# Substitutions in an antibody Fv designed against a PRC-barrel protein

The target was a PRC-barrel domain-containing protein from Erysipelotrichaceae.

Target sequence: MRFSEFCTKDVVSVDNGEVLGMPCDLEFDEHYQICILYVMSRPSGMKRLFPWLFHGEERMVRIAQIVRVGKDVILVSTC

Starting heavy and light chains, each numbered sequentially: VH: EVQLVESGGGLVQPGGSLRLSCAASGFTISSYAMSWVRQAPGKGLEWVSVIWTSGSTYYADSVKGRFTISRHNSKNTLYLQMNSLRAEDTAVYYCARMFLKSKVWGQGTTVTVSS VL: DIVMTQSPSFLSASVGDRVTITCRASQGIDDFLAWYQQKPGKAPKLLIYAVDVLDSGVPSRFSGSGSGTEFTLTISSLQPEDFATYYCQQASLNGPFTFGQGTKLEIK

All structures and effects on binding were computed from a model's assessment of the interface, not measured.

## Heavy Trp52Phe, light Phe32Asn and light Val51Ala

Combining heavy Trp52Phe with light Phe32Asn and Val51Ala sent computed binding sharply down from that of the parent, here the starting design. In the parent, light Phe32 in CDR-L1 lay against target Val73 and Leu75, light Val51 in CDR-L2 met target Arg68, and heavy Trp52 in CDR-H2 grazed target Asn16 and Gly17.

The variant could not be placed reliably on the target. A polar asparagine and a small alanine probably covered the target's strands less well, although no substitution was tested alone. The parent was kept.

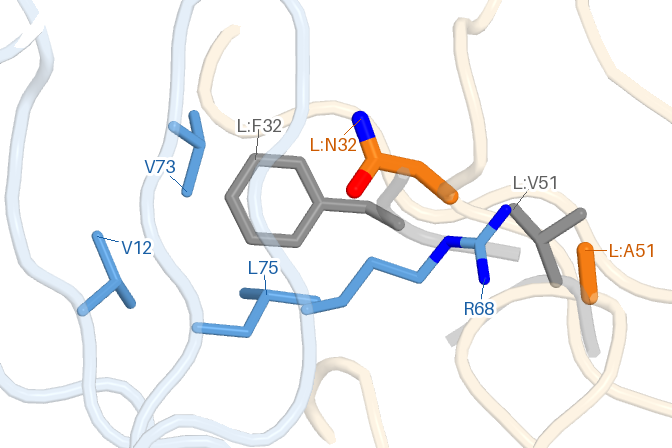
Light Phe32Asn and Val51Ala, with old side chains in gray, new ones in orange, and target Val12, Arg68, Val73 and Leu75 in blue. Each close-up shows one of several predicted models, with close polar atoms joined by dashes; the discussion ignores those that don't recur across predictions.

## Heavy Leu100Val

Heavy Leu100Val, in CDR-H3, was predicted to diminish binding. Leucine had rested against target Val14, and with valine the binding geometry became uncertain. Both side chains are hydrophobic, but valine is shorter and branches nearer the backbone, so it may have lacked the reach or altered the loop's shape. Leucine stayed.

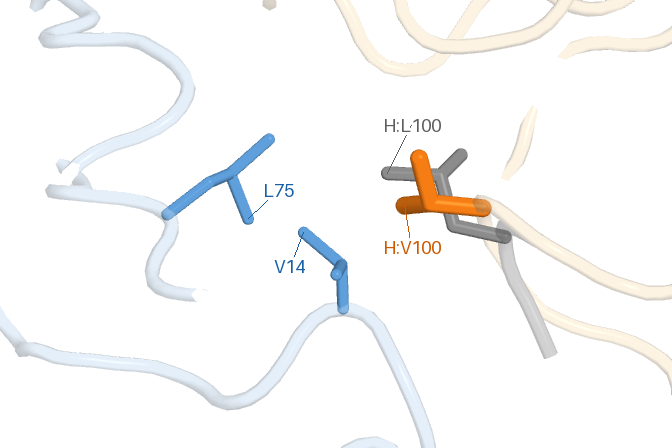
Heavy Leu100Val beside target Val14 and Leu75.

## Light Tyr49Trp

Computed binding went down with the framework substitution light Tyr49Trp. The tyrosine had also contacted target Val14, while the variant gave no dependable structure of the complex. The larger indole may have crowded a space shared with heavy Leu100. Tyrosine was retained.

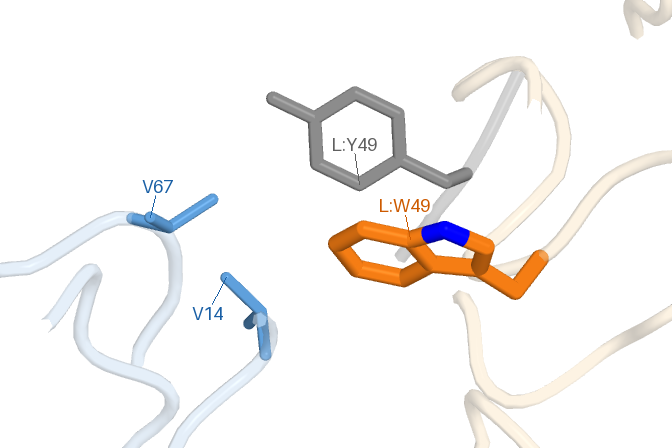
Light Tyr49Trp with target Val14 and Val67.

## Heavy Leu100Thr, heavy Lys101Arg and light Leu93Lys

A variant carrying heavy Leu100Thr and Lys101Arg with light Leu93Lys was predicted to diminish binding greatly. Both heavy residues had contacted target Val14, and heavy Lys101 had formed a salt bridge with target Asp15. Light Leu93, in CDR-L3, had covered target Val12 and Gly17.

The new contacts could not be assigned. Exchanging leucines for polar or charged residues plausibly spoiled the hydrophobic fit, but the arginine's effect could not be separated from theirs. The variant was dropped.

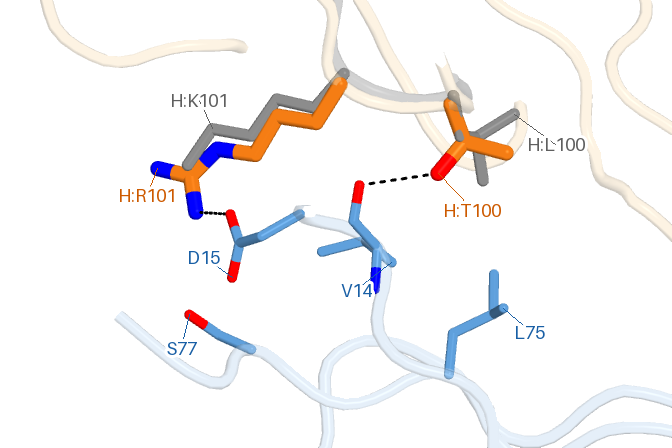
Heavy Leu100Thr and Lys101Arg near target Val14, Asp15, Leu75 and Ser77.

## Heavy Trp52Phe and light Asp31Glu

Heavy Trp52Phe with light Asp31Glu left computed binding essentially unchanged. The phenylalanine skimmed target Asn16 and Gly17 as tryptophan had. In CDR-L1, light Glu31 stayed against target Arg68 and reached Gly70, but lost aspartate's salt bridge to Arg68, so gain and loss may have cancelled.

The parent was kept. The apparent tolerance of heavy Phe52 suggested that the light substitutions accounted for the first variant's decline.

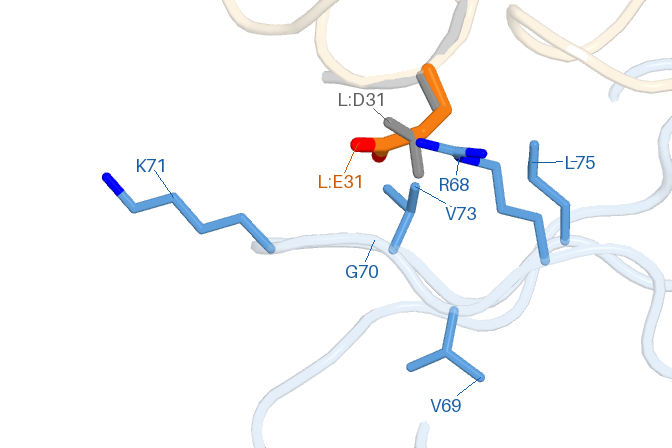
Light Asp31Glu alongside target Arg68, Gly70, Val73 and Leu75.

## Light Ala50Glu and light Val53Ile

The CDR-L2 pair light Ala50Glu and Val53Ile brought computed binding down. Light Ala50 had sat just within reach of target Val67, Arg68 and Leu75, and light Val53 had leaned on Val67. The variant's placement was unreliable. Although glutamate can pair with arginine, its bulk and charge may have suited this partly hydrophobic site poorly, and the isoleucine could also have contributed. Neither was carried forward.

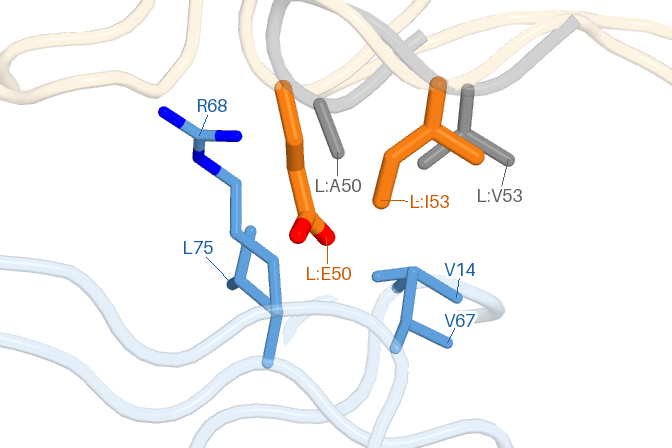
Light Ala50Glu and Val53Ile, overlaid on the parent's pose, with target Val14, Val67, Arg68 and Leu75.

## Light Gly95Thr

Light Gly95Thr, in CDR-L3, was predicted to boost binding. Neither residue touched the target consistently, and heavy Lys101 even lost its close contact with target Val14, so the contacts did not explain the gain. Threonine allows fewer backbone conformations than glycine and might have steadied the loop. This variant became the parent.

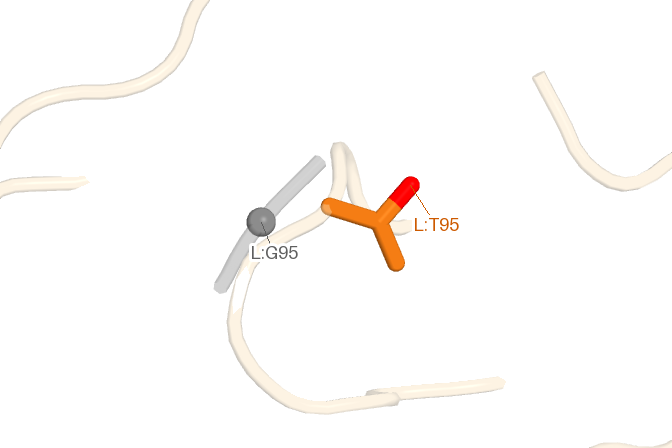
Light Gly95Thr, with no target residue near enough to be drawn.

## Heavy Met98Asp, heavy Lys101Ser and light Asp31Glu

With heavy Met98Asp and Lys101Ser plus light Asp31Glu, computed binding fell far below that of the new parent. In CDR-H3, heavy Met98 had made no persistent target contact, and heavy Lys101 now only brushed target Val14 and Asp15. Light Asp31 had still formed its salt bridge with target Arg68.

No trustworthy arrangement emerged for the variant. The heavy substitutions made the loop more negative, which might have disfavored its approach to target Asp15 or disturbed its fold. The parent remained.

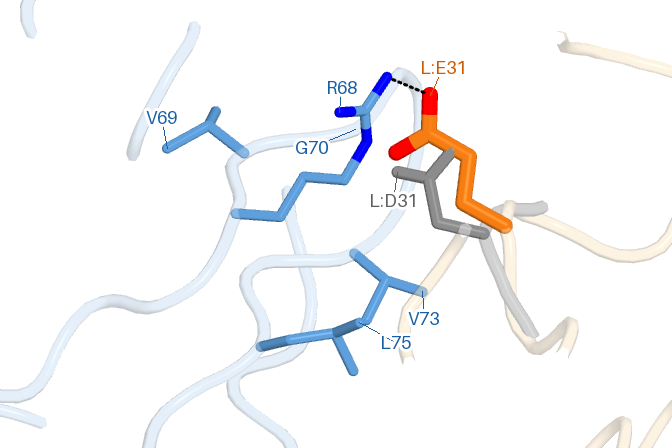
Light Asp31Glu with target Arg68, Val69, Gly70, Val73 and Leu75.

## Heavy Trp52Phe, heavy Lys101Thr and light Asp31Gly

Heavy Trp52Phe and Lys101Thr, joined by light Asp31Gly, were predicted to diminish binding severely. Both heavy positions had made only glancing contacts, whereas light Asp31 had paired with target Arg68. The variant's interface was unresolved, but glycine could not have kept that salt bridge, and threonine removed a positive charge near target Asp15. Either loss might have mattered, and the variant was set aside.

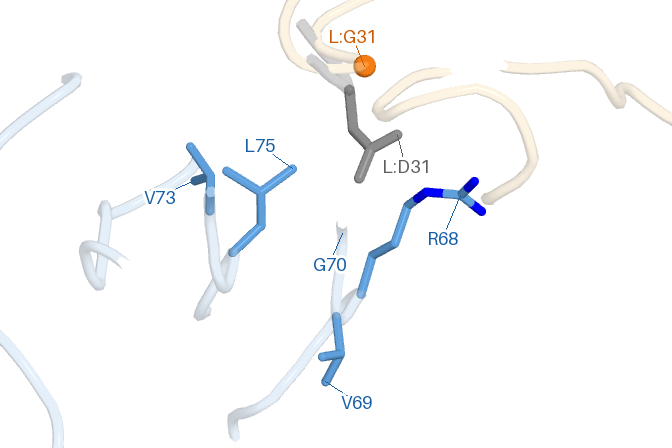
Light Asp31Gly, superimposed on the parent's pose, near target Arg68, Gly70, Val73 and Leu75.

## Heavy Phe99His

Computed binding went steeply down with heavy Phe99His alone. This CDR-H3 phenylalanine had lain across target Val12, Val14 and Gly17, and its replacement left the complex poorly defined. Histidine is aromatic but smaller and more polar, so a ring alone was apparently insufficient on this nonpolar surface. Phenylalanine stayed.

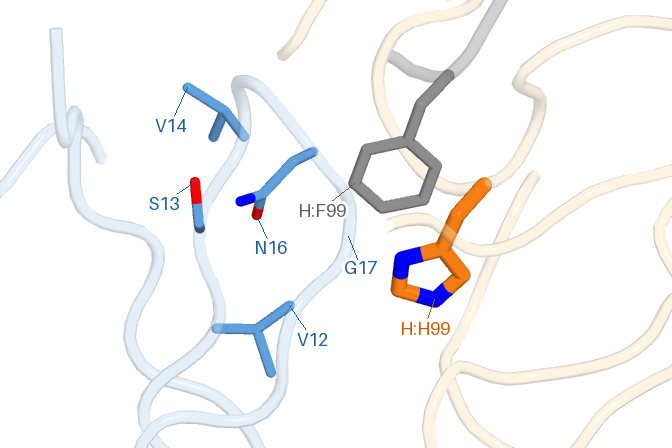
Heavy Phe99His beside target Val12, Val14, Asn16 and Gly17.

## Heavy Phe99Pro

Heavy Phe99Pro also produced a large drop in computed binding, with no reliable placement of the antibody. Proline probably could not cover target Val12, Val14 and Gly17 as the phenyl ring had, and its constrained backbone may have distorted CDR-H3. The parent was again kept.

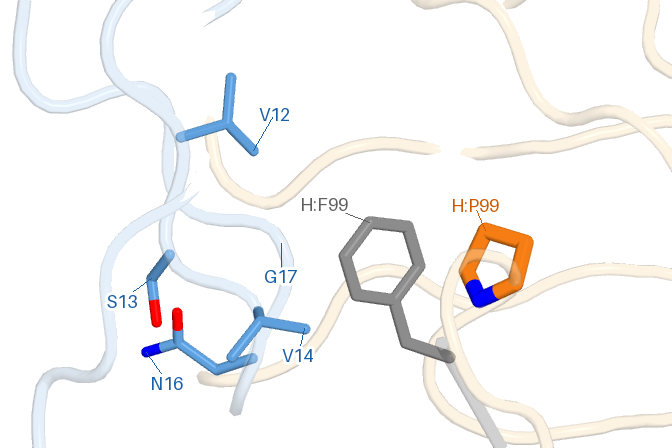
Heavy Phe99Pro with target Val12, Ser13, Val14, Asn16 and Gly17.

## Heavy Tyr32Phe, light Phe32Ile and light Ala50Leu

Together, heavy Tyr32Phe, light Phe32Ile and light Ala50Leu were predicted to diminish binding strongly. Heavy Tyr32 in CDR-H1 had contacted target Asp15, light Phe32 had met target Val73, and light Ala50 had bordered target Val67, Arg68 and Leu75.

The replacements were all hydrophobic, yet their contacts could not be established. The missing hydroxyl, the loss of a flat ring or crowding at light position 50 could each have been responsible. None was retained.

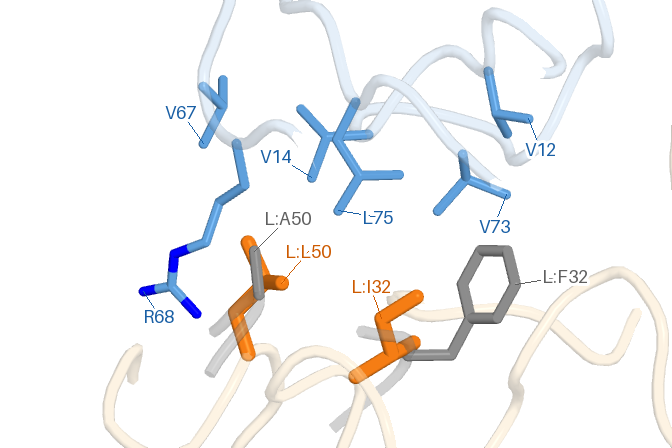
Light Phe32Ile and Ala50Leu among target Val12, Val14, Val67, Arg68, Val73 and Leu75.

## Heavy Lys101Arg and light Asp31Glu

When heavy Lys101Arg was paired with light Asp31Glu, computed binding went up. Where lysine had made only marginal contact, heavy Arg101 lay against target Val14 and shared a backbone-to-backbone hydrogen bond with it. It also formed a salt bridge with target Asp15 and a hydrogen bond to Ser77. Light Glu31 kept the salt bridge to target Arg68 and extended its contacts to Gly70, Val73 and Leu75. Nearby, heavy Leu100 and light Tyr49 closed onto target Val14, and light Asp52 settled against target Arg68.

Both substitutions preserved charge while adding reach, and arginine's broad guanidinium group can serve several partners. Each had appeared earlier in other combinations without a gain, so neither could be credited alone. The pair entered the parent.

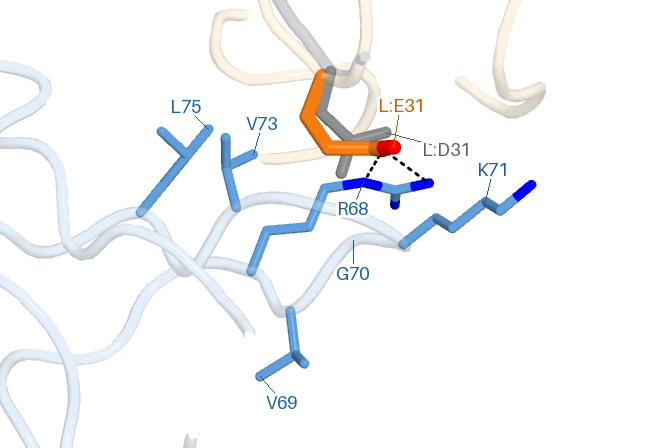
Light Asp31Glu near target Arg68, Gly70, Lys71, Val73 and Leu75.

## Heavy Ser54Asp, heavy Lys103Ser and light Val53Asn

Heavy Ser54Asp and Lys103Ser with light Val53Asn were predicted to boost binding further. Heavy positions 54 in CDR-H2 and 103 in CDR-H3 had no lasting target contact before or after, and light Asn53 met target Val67 as valine had.

The contacts shifted elsewhere. Heavy Ser102 gained a hydrogen bond to the backbone of target Asp15, and heavy Phe99 traded contact with target Val12 for Asn16. Heavy Tyr32 and light Tyr49 loosened from target Asp15 and Val14, respectively. Replacing heavy Lys103 may have let CDR-H3 resettle, though no variant isolated that effect. All three substitutions were carried forward.

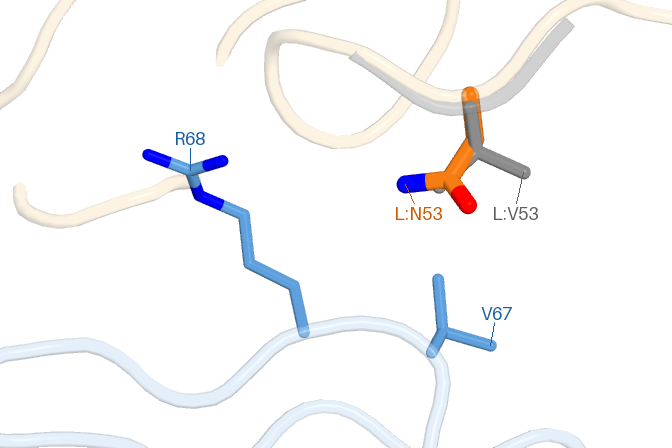
Light Val53Asn beside target Val67 and Arg68.

## Heavy Ser31Lys, heavy Tyr32Phe and heavy Phe99Ile

Computed binding went far down with heavy Ser31Lys, Tyr32Phe and Phe99Ile. The CDR-H1 residues had been peripheral, both grazing target Asn16, while heavy Phe99 had covered target Val14, Asn16 and Gly17. The variant's geometry was uncertain. Given the single substitutions at position 99, loss of the phenyl ring was the likeliest cause, although the CDR-H1 changes could have added to it. The parent stood.

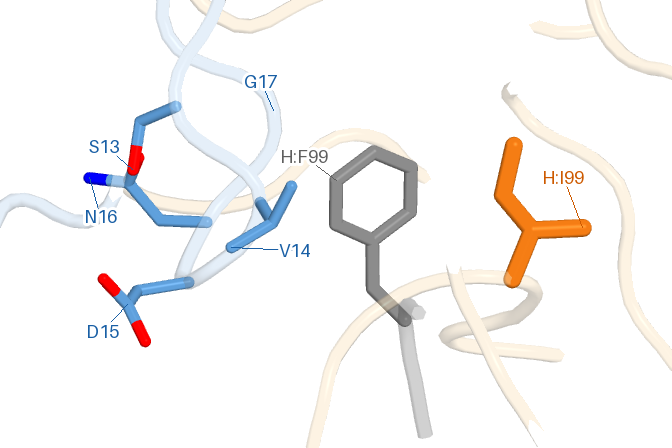
Heavy Phe99Ile with target Ser13 through Gly17.

## Heavy Phe99Leu, light Ala50Lys and light Asn53Tyr

Heavy Phe99Leu combined with light Ala50Lys and Asn53Tyr was predicted to diminish binding greatly, and no dependable complex resulted. Leucine may have been a poor substitute for the ring over target Val14, Asn16 and Gly17. Lysine put a long, positive side chain where alanine had bordered target Arg68, and tyrosine added bulk where asparagine had met target Val67. These effects could not be disentangled, and the parent was kept.

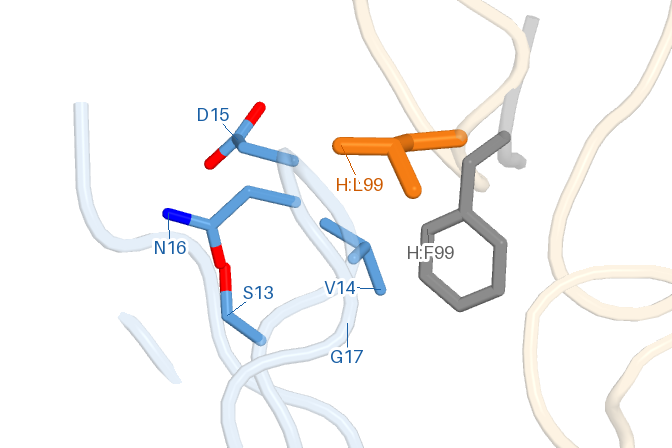
Heavy Phe99Leu, laid over the parent's pose, with target Ser13 through Gly17.

## The resulting design

The best design carried heavy Ser54Asp, Lys101Arg and Lys103Ser with light Asp31Glu, Val53Asn and Gly95Thr. Its computed binding was far above that of the start, and its interface was modelled with confidence.

Final sequences: VH: EVQLVESGGGLVQPGGSLRLSCAASGFTISSYAMSWVRQAPGKGLEWVSVIWTDGSTYYADSVKGRFTISRHNSKNTLYLQMNSLRAEDTAVYYCARMFLRSSVWGQGTTVTVSS VL: DIVMTQSPSFLSASVGDRVTITCRASQGIDEFLAWYQQKPGKAPKLLIYAVDNLDSGVPSRFSGSGSGTEFTLTISSLQPEDFATYYCQQASLNTPFTFGQGTKLEIK

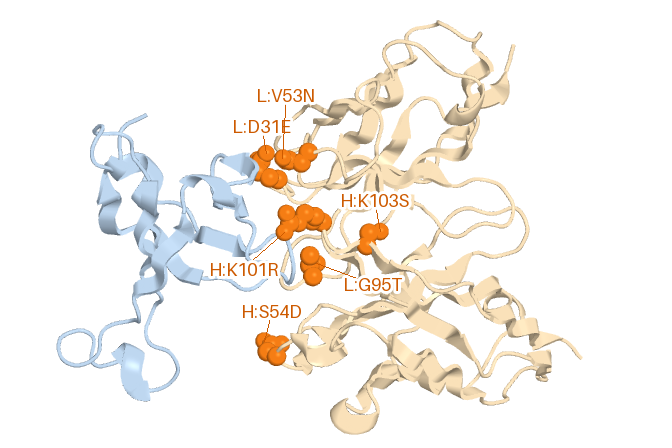
The whole final complex, with the target in pale blue, the antibody in pale orange and side chains that differ from the start as orange spheres.

## What the predictions favored against this target

Along the target loop from Val14 to Gly17, the predictions favored a CDR-H3 with a large nonpolar ring at heavy 99 and leucine at heavy 100. Single substitutions supported both preferences. Beside them, arginine at heavy 101 engaged target Val14, Asp15 and Ser77, while heavy Ser102 bonded to the loop's backbone.

On the target's strands, the favored design set hydrophobic light Phe32 against target Val12, Val73 and Leu75, with light Leu93 also on Val12. Acidic light Glu31 and Asp52 paired with target Arg68, supported by light Val51 and the backbone of light Gly66. Away from the contacts, threonine was preferred to glycine at light 95.

The predictions argued against histidine or proline at heavy 99, a shorter side chain at heavy 100 and tryptophan at light 49. More tentatively, because these changes came only in combinations, they disfavored aliphatic residues at heavy 99, enlarging light Ala50, replacing light Phe32 or Leu93, and removing the charge at heavy 101 or light 31.